# Mutating a minibinder against a tetratricopeptide repeat protein

The binder covered a mostly helical surface near the C-terminal end of the target sequence, taken from a Bacillus licheniformis tetratricopeptide repeat protein. Aromatic and aliphatic side chains made up much of that surface, with polar ones scattered among them. All structures and outcomes here were computed, and none was tested experimentally.

Target sequence: MYHILRAFKIYNNHELYTVRKIQCLFVIAGNYDDLMRHDKALPHLENALELAIEIDNKRLISSAYFNIANCHECMGDIDAAVEYAEKAVEINLKEEYNNLPQSLYYSTQLLFKQKNYERAIEIFLIG

Starting binder, 63 residues in four helices: PFYFFVFLMALLSSDNSDDDEKEVKKLLNDEQKDEFDAAVKRFRKNPDRGRFSFFSFFHFFSD

The two are predicted to dock like this:
Amino acid sequence: MYHILRAFKIYNNHELYTVRKIQCLFVIAGNYDDLMRHDKALPHLENALELAIEIDNKRLISSAYFNIANCHECMGDIDAAVEYAEKAVEINLKEEYNNLPQSLYYSTQLLFKQKNYERAIEIFLIG
Amino acid sequence: PFYFFVFLMALLSSDNSDDDEKEVKKLLNDEQKDEFDAAVKRFRKNPDRGRFSFFSFFHFFSD
Repeated sequence: MYHILRAFKIYNNHELYTVRKIQCLFVIAGNYDDLMRHDKALPHLENALELAIEIDNKRLISSAYFNIANCHECMGDIDAAVEYAEKAVEINLKEEYNNLPQSLYYSTQLLFKQKNYERAIEIFLIG
Repeated sequence: PFYFFVFLMALLSSDNSDDDEKEVKKLLNDEQKDEFDAAVKRFRKNPDRGRFSFFSFFHFFSD
């Protein structure tokens, strides 16, 4: 019993520190984005994604995908932006998160920037 | 069909909305074009109401 309680206490502290590290990485990346240094923001966002996957935190994974998509958009890589934005939509849909409409809105704007009207219509008008 | 308002908001808020609208219409059949034109006209008459309805739509239909 004592060893199980110690292991549980260590596990909870590890997950809490990992969440805080992810949040710090989002803040660091945001600062680089404000400086128009998106190329330096992206590695921090990718590290945040890796950590979010490690602890299986679906909400933080979705947030990381959204932030990576926005970073790619700012760098002019619309194809990559669409890819990551749709990954965020997939999680928000499956988990029934209430930010699904906002993630759909963003993904659709990216599809129009990509000139991929067929995909946009397929998702909303034909389905 | 539940998220048609999201599509319309994204389309009409785009930087090249007039061009994007034209390209979308090319991919629609005649019945869909009529429904699309009516929705665009309604949204442009009340753009703030459309955005307000966007939040109400998701709150009302998400449950």

At the start, the binder's first helix lay across target Leu104, Tyr105, Thr108, Phe112 and Phe124. Its second helix met target Tyr117, Glu118 and Ile121, and its fourth reached target Pro101. Each candidate was built from and compared with the template, meaning the best design up to that point. All mutations were in the binder.

## Candidate 1: P1N, F4V and V24Y

Together, P1N, F4V and V24Y were predicted to weaken binding. In the template, binder Phe4 in helix 1 rested on target Leu125, Val24 in helix 2 met target Tyr117 and Ile121, and the terminal Pro1 had no lasting contact. The candidate could not be placed reliably on the target. Valine may have been too short at position 4, or tyrosine too bulky at 24.

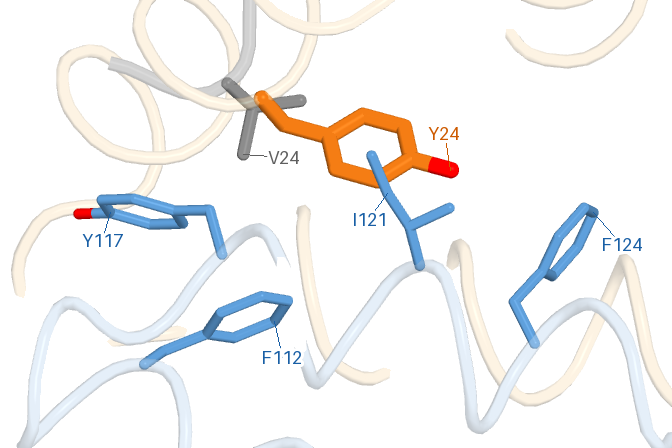
V24Y near target Phe112, Tyr117, Ile121 and Phe124, with the old side chain in gray, the new one in orange and target residues in blue. In every panel, a dashed line is a polar contact in that particular model; the description keeps to bonds found in a majority of the models.

## Candidate 2: M9H, V24A and F58L

The candidate with M9H, V24A and F58L underperformed in silico, and its position on the target was uncertain. Binder Met9 had leaned on target Tyr105, Val24 on Tyr117 and Ile121, and Phe58 on Pro101. Each replacement was smaller or more polar, so the combined loss of hydrophobic surface was a plausible cause. The original residues stayed.

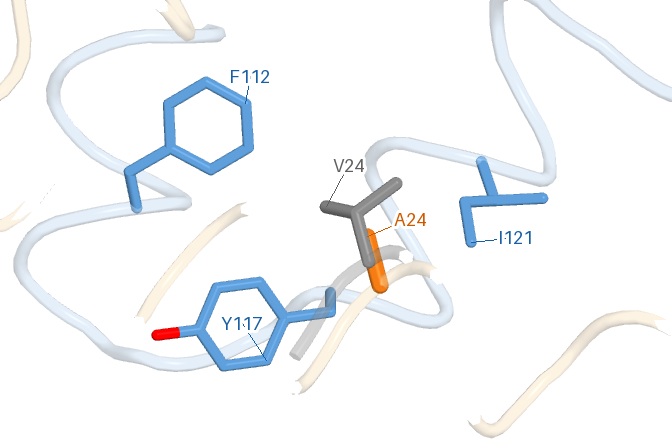
V24A beside target Phe112, Tyr117 and Ile121.

## Candidate 3: L11Y and N16D

With L11Y and N16D, the design was predicted to bind more weakly. Binder Leu11 in helix 1 had sat against target Phe112, while Asn16, in a loop, only grazed target Lys115. No dependable binding arrangement emerged. An aspartate near a lysine would ordinarily be acceptable, which cast some suspicion on the rigid tyrosine ring, though neither mutation was tried alone.

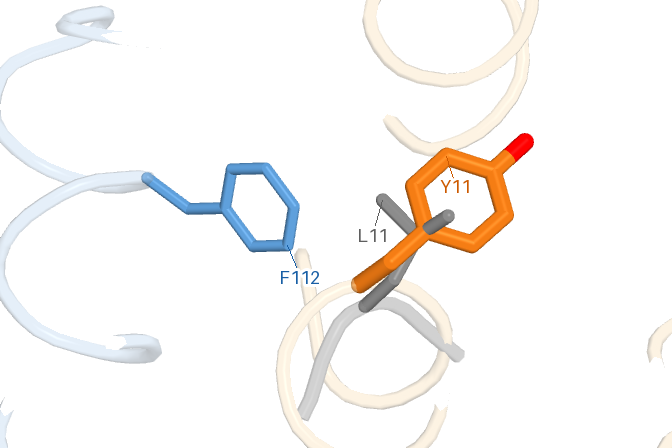
L11Y next to target Phe112.

## Candidate 4: Y3S, F7N and F58D

Introducing Y3S, F7N and F58D was predicted to weaken binding. Binder Tyr3 had covered target Leu104 and Phe124, and Phe58 had covered Pro101. Binder Phe7 had nestled among target Phe112, Ala120, Ile121 and Phe124. Small polar groups are poor substitutes for aromatic rings on such nonpolar surfaces, which probably explained why the candidate found no well-defined placement.

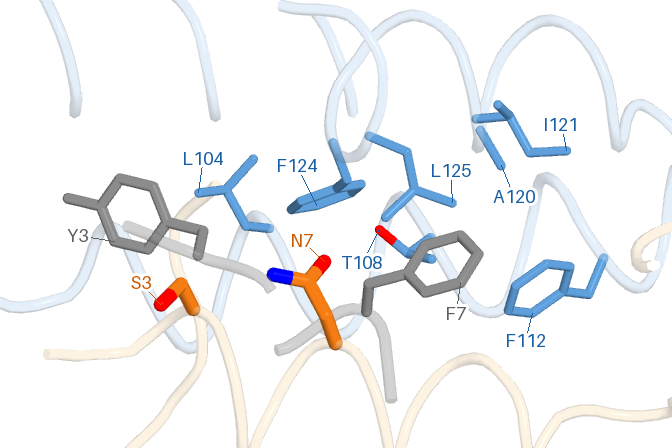
F7N and Y3S, overlaid on the template's pose, with target residues including Leu104, Phe112, Ala120, Ile121 and Phe124.

## Candidate 5: A10M, L27I and L28Q

The combination of A10M, L27I and L28Q underperformed badly in silico. Binder Ala10 had lain against target Tyr105 and Thr108, and Leu27 against Tyr117, Glu118 and Ile121. In the following loop, binder Leu28 had brushed target Ile121 and Leu125. The new contacts could not be read with confidence. Alanine often marks a close approach between helices, so methionine may have lacked room, though altering either leucine could also have cost hydrophobic contact.

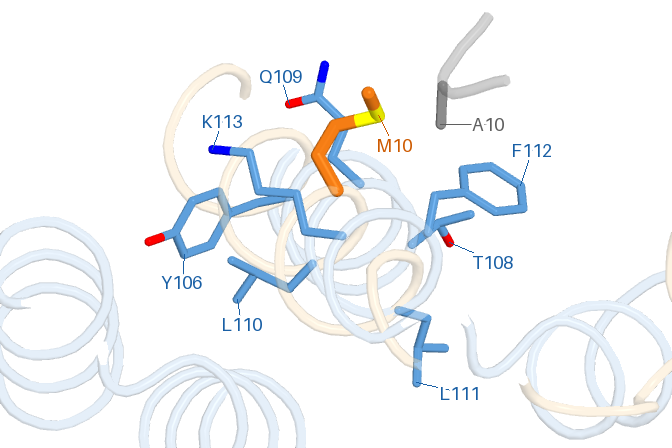
A10M, overlaid on the template's pose, with target residues including Thr108, Gln109 and Phe112.

## Candidate 6: L11A and D20E

L11A with D20E was predicted to weaken binding greatly, leaving the complex poorly defined. Binder Leu11 and Asp20 had both touched target Phe112, and Asp20, in helix 2, had also contacted and hydrogen-bonded to target Tyr117. Alanine may have left Phe112 uncovered, while the longer glutamate may have put its carboxylate out of register with the tyrosine.

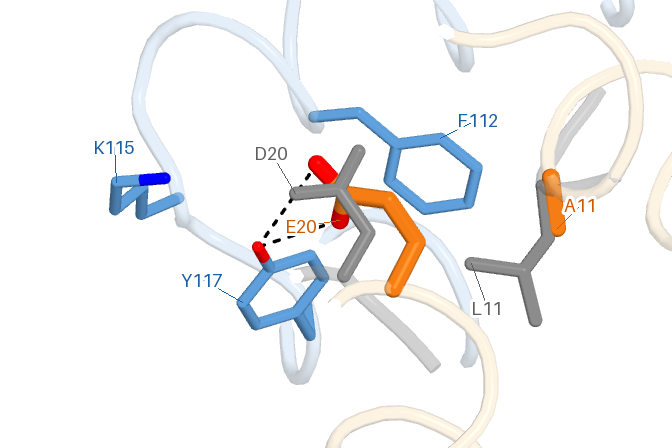
D20E and L11A around target Phe112, Lys115 and Tyr117.

## Candidate 7: D20H, Q32N and F58L

The design carrying D20H, Q32N and F58L was predicted to bind more tightly and became the template. Binder His20 kept the aspartate's contacts with target Phe112 and Tyr117, including the hydrogen bond. A largely neutral ring may suit these aromatic neighbors better than a carboxylate. Binder Leu58 held target Pro101 and added Gln102, while Asn32 in helix 3 lightly touched target Leu125, where glutamine had made no stable contact.

Elsewhere, binder Ala10 gained target Gln109 and Phe112, Leu28 settled on Ile121, and Val24 lost Tyr117. F58L had also appeared in the weaker candidate 2, a reminder that each outcome belonged to the whole combination.

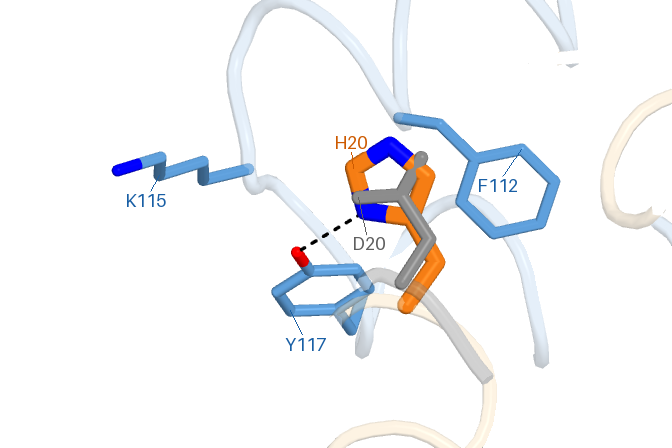
D20H with target Phe112, Lys115 and Tyr117.

## Candidate 8: E23H and F61T

E23H and F61T left predicted binding about the same, and neither was kept. Binder His23 lay against target Tyr117 as the glutamate had. In helix 4, Phe61 had rested on target Pro101, whereas threonine only skimmed Asn98, Asn99 and Pro101. Binder Ala10 also lost target Gln109. The ring at position 61 therefore seemed dispensable, unless His23 compensated for it.

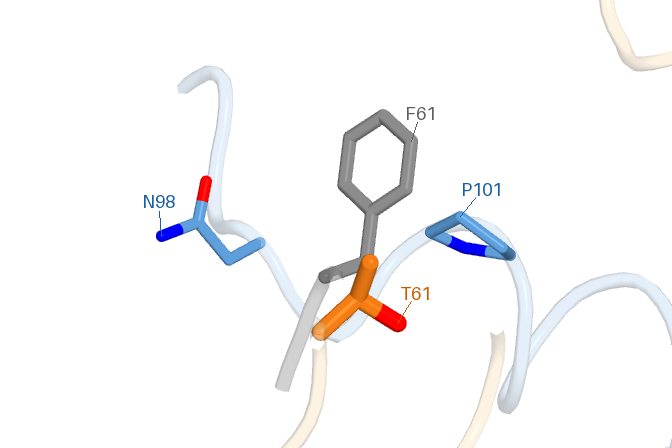
F61T near target Asn98 and Pro101.

## Candidate 9: F7D and L58E

The F7D and L58E candidate was predicted to bind more weakly. Binder Phe7 had occupied the hollow lined by target Phe112, Ala120, Ile121 and Phe124, and Leu58 had met Pro101 and Gln102. Neither acidic replacement kept a persistent contact, and the binder adopted a different pose. Burying charge against nonpolar groups is costly, which likely disfavored the original arrangement.

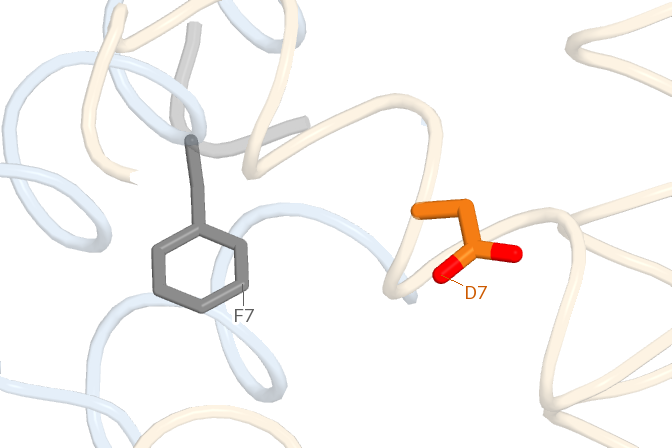
F7D, with the template binder overlaid on the candidate's pose and no target residues drawn.

## Candidate 10: F2L, S14L and N32D

In silico, F2L, S14L and N32D performed on a par with the template, which was retained. Binder Ser14, in a loop, had grazed target Gln109 and Phe112, and leucine engaged both fully along with Lys113. However, binder Leu2 had a lighter hold on target Pro101 than phenylalanine, and Asp32 gave up the faint contact with Leu125.

Binder Phe7 gained target Thr108 and Ser13 hydrogen-bonded to Gln109, while Ala10 lost Phe112 and Leu28 lost Ile121. Gains and losses may simply have canceled.

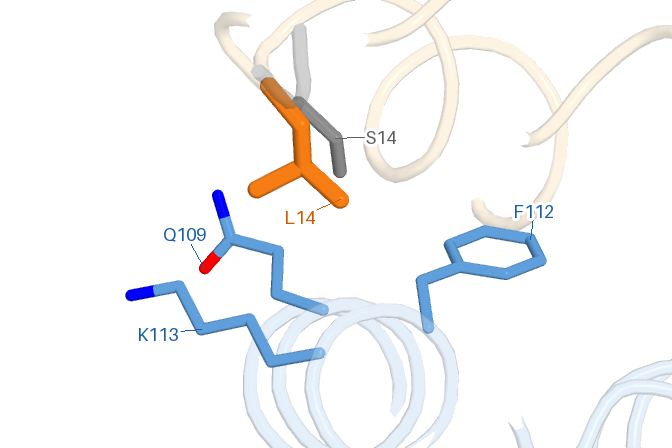
S14L beside target Gln109, Phe112 and Lys113.

## Candidate 11: V6L, L27V and F61W

V6L, L27V and F61W were predicted to weaken binding sharply. Binder Val6 had fitted against target Leu104 and Tyr105, Leu27 against Tyr117, Glu118 and Ile121, and Phe61 against Pro101. All three positions stayed hydrophobic, yet no trustworthy placement resulted. Shape was the likely problem, with added bulk at 6 and 61 and shorter reach at 27.

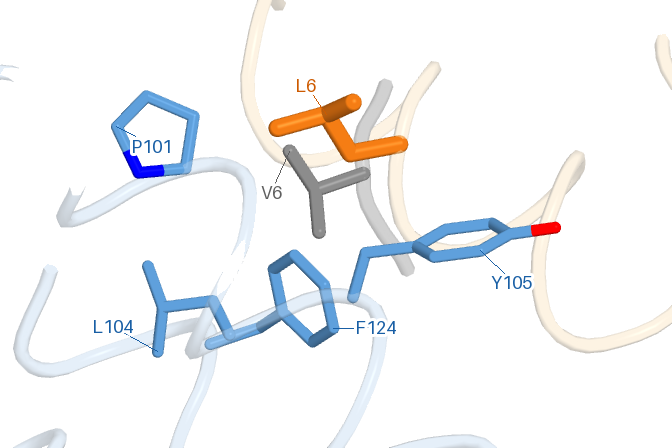
V6L among target Pro101, Leu104, Tyr105 and Phe124.

## Candidate 12: F7Y and F57M

Paired, F7Y and F57M underperformed in silico. Binder Tyr7 kept target Phe112, Ala120 and Phe124 but traded Ile121 for Thr108. In helix 4, Met57 lost the contact phenylalanine had made with target Pro101. New contacts from binder Val24 to target Phe112 and from Leu28 to Phe124 did not make up the difference. The hydroxyl may have sat poorly in the nonpolar hollow, or the loss at Pro101 may have mattered more.

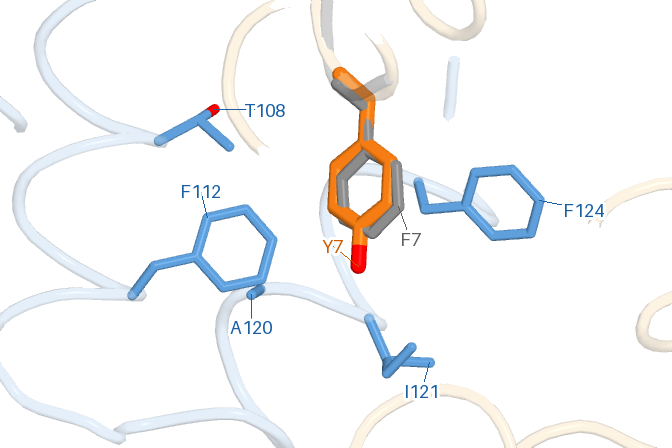
F7Y among target Thr108, Phe112, Ala120, Ile121 and Phe124.

## Candidate 13: P1S, F61A and S62A

P1S, F61A and S62A were predicted to strengthen binding, and all three entered the template. Binder Ser1 reached target Gly127, where proline had no regular partner. Ala61 only grazed target Asn98 and Pro101, giving up phenylalanine's fuller contact with the proline. Ala62 kept serine's light touch on Asn98 but lost that on Gln102. These contacts did not clearly explain the gain, although alanine's helix preference may have steadied the end of helix 4.

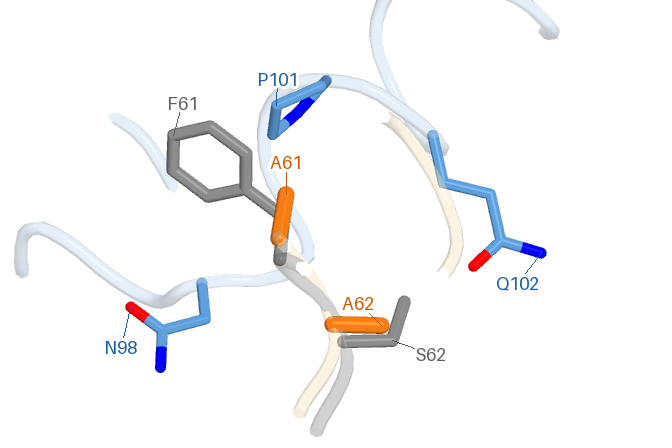
F61A and S62A near target Asn98, Pro101 and Gln102.

## Candidate 14: F4L, A10I and H20Q

With F4L, A10I and H20Q, the design was predicted to bind far more weakly, and its placement became unreliable. In the template, binder Phe4 touched target Phe124, Ala10 lay against Tyr105, Thr108 and Phe112, and His20 contacted Phe112 and hydrogen-bonded to Tyr117. As in candidate 5, a larger residue at position 10 accompanied a steep decline, suggesting crowding. Losing the rings at 4 and 20 could also have contributed.

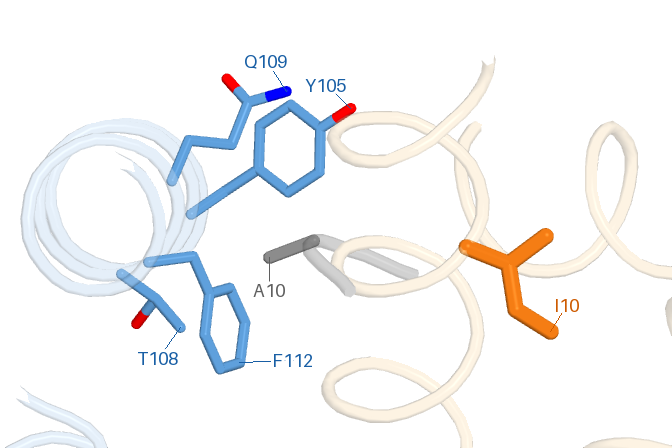
A10I, overlaid on the template's pose, with target Tyr105, Thr108, Gln109 and Phe112.

## Candidate 15: L11M and D63Q

The L11M and D63Q candidate outperformed the template in silico and replaced it. Binder Met11 kept leucine's contact with target Phe112, and the terminal Gln63 brushed target Asn98 as aspartate had. The new contacts arose elsewhere: binder Ser13 hydrogen-bonded to target Tyr105, Val24 reached Phe112, and the Ala62 backbone hydrogen-bonded to Asn98. Flexible methionine may have fitted Phe112 in a way that bulky tyrosine and short alanine could not, though removing the charge at 63 might also have helped.

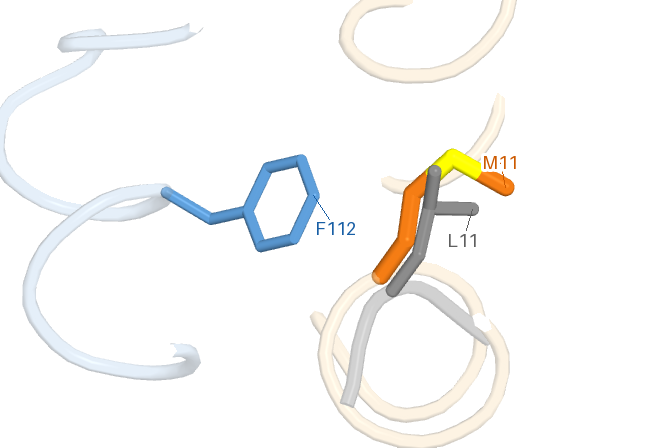
L11M against target Phe112.

## Candidate 16: Y3F and S13Y

Adding Y3F and S13Y was predicted to weaken binding. Binder Phe3 kept tyrosine's contacts with target Leu104 and Gly127 and added Phe124. Binder Phe2 also gained target Leu104, and Ala61 moved onto Pro101. Tyr13, however, lost serine's hydrogen bond to target Tyr105 and merely skimmed that residue and Gln109. A large ring may have been awkward there, but the contacts did not settle the cause.

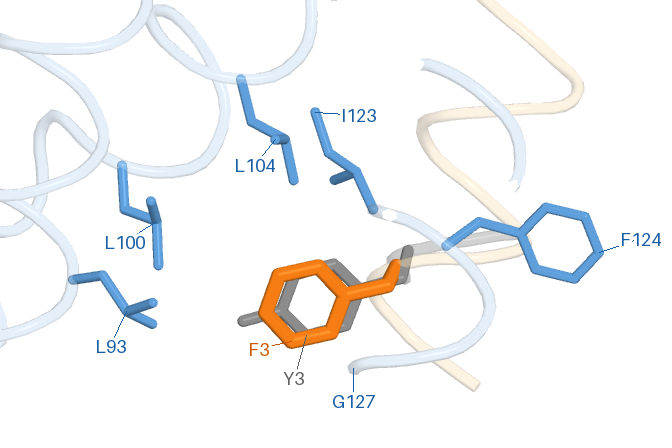
Y3F with target residues including Leu100, Leu104, Ile123, Phe124 and Gly127.

## Candidate 17: E35R and F55Q

With E35R and F55Q, the design was predicted to bind more tightly, and both mutations were kept. Binder position 35, in helix 3, made no sustained target contact as either residue. In helix 4, Gln55 gave up phenylalanine's contact with target Tyr105, and binder Ser13 lost its hydrogen bond to the same tyrosine. The contacts did not account for the gain, which may have come from changes in the binder's own fold or charge.

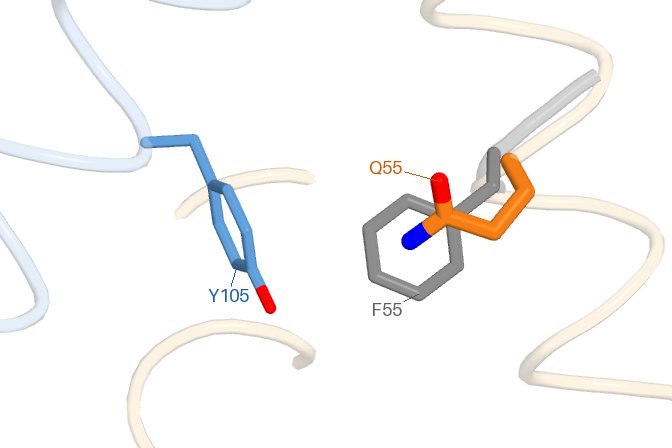
F55Q near target Tyr105.

## The final design

Candidate 17 was the best overall. It far outperformed the starting binder in silico, with a confidently modelled interface, and carried P1S, L11M, D20H, Q32N, E35R, F55Q, F58L, F61A, S62A and D63Q.

Final sequence: SFYFFVFLMAMLSSDNSDDHEKEVKKLLNDENKDRFDAAVKRFRKNPDRGRFSFQSFLHFAAQ

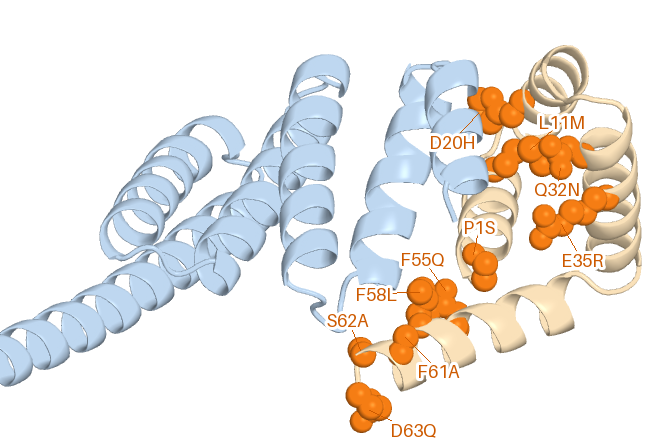
The final complex, with the target in pale blue, the binder in pale orange and side chains that differ from the start as orange spheres.

## What the predictions favored against this target

Because mutations always came in groups, the preferences at single positions were inferences. The predictions favored a closely fitted, hydrophobic first helix. Binder Phe7 filled the hollow of target Phe112, Ala120, Ile121 and Phe124, and every candidate that put a more polar residue there fared worse. The aromatic Tyr3 and Phe4 also covered target Phe124, and the compact Val6 met Leu104 and Tyr105. Position 10 favored alanine against target Tyr105, Thr108, Gln109 and Phe112. Position 11 suited a medium aliphatic chain such as methionine against Phe112, and the small Ser13 ended up hydrogen-bonded to Gln109.

In helix 2, the favored design used His20 to contact target Phe112 and hydrogen-bond to Tyr117. Binder Val24, Leu27 and the adjoining Leu28 supplied aliphatic cover for target Ile121. In helix 4, Phe54 met target Tyr105, while Phe57 and Leu58 joined Phe2 of helix 1 around target Pro101. Alanine sufficed at 61 and 62.

The predictions argued against acidic residues at binder positions 7 and 58, larger side chains at 10, tyrosine or alanine at 11 and 24, glutamate or glutamine at 20, and β-branched replacements for Leu27.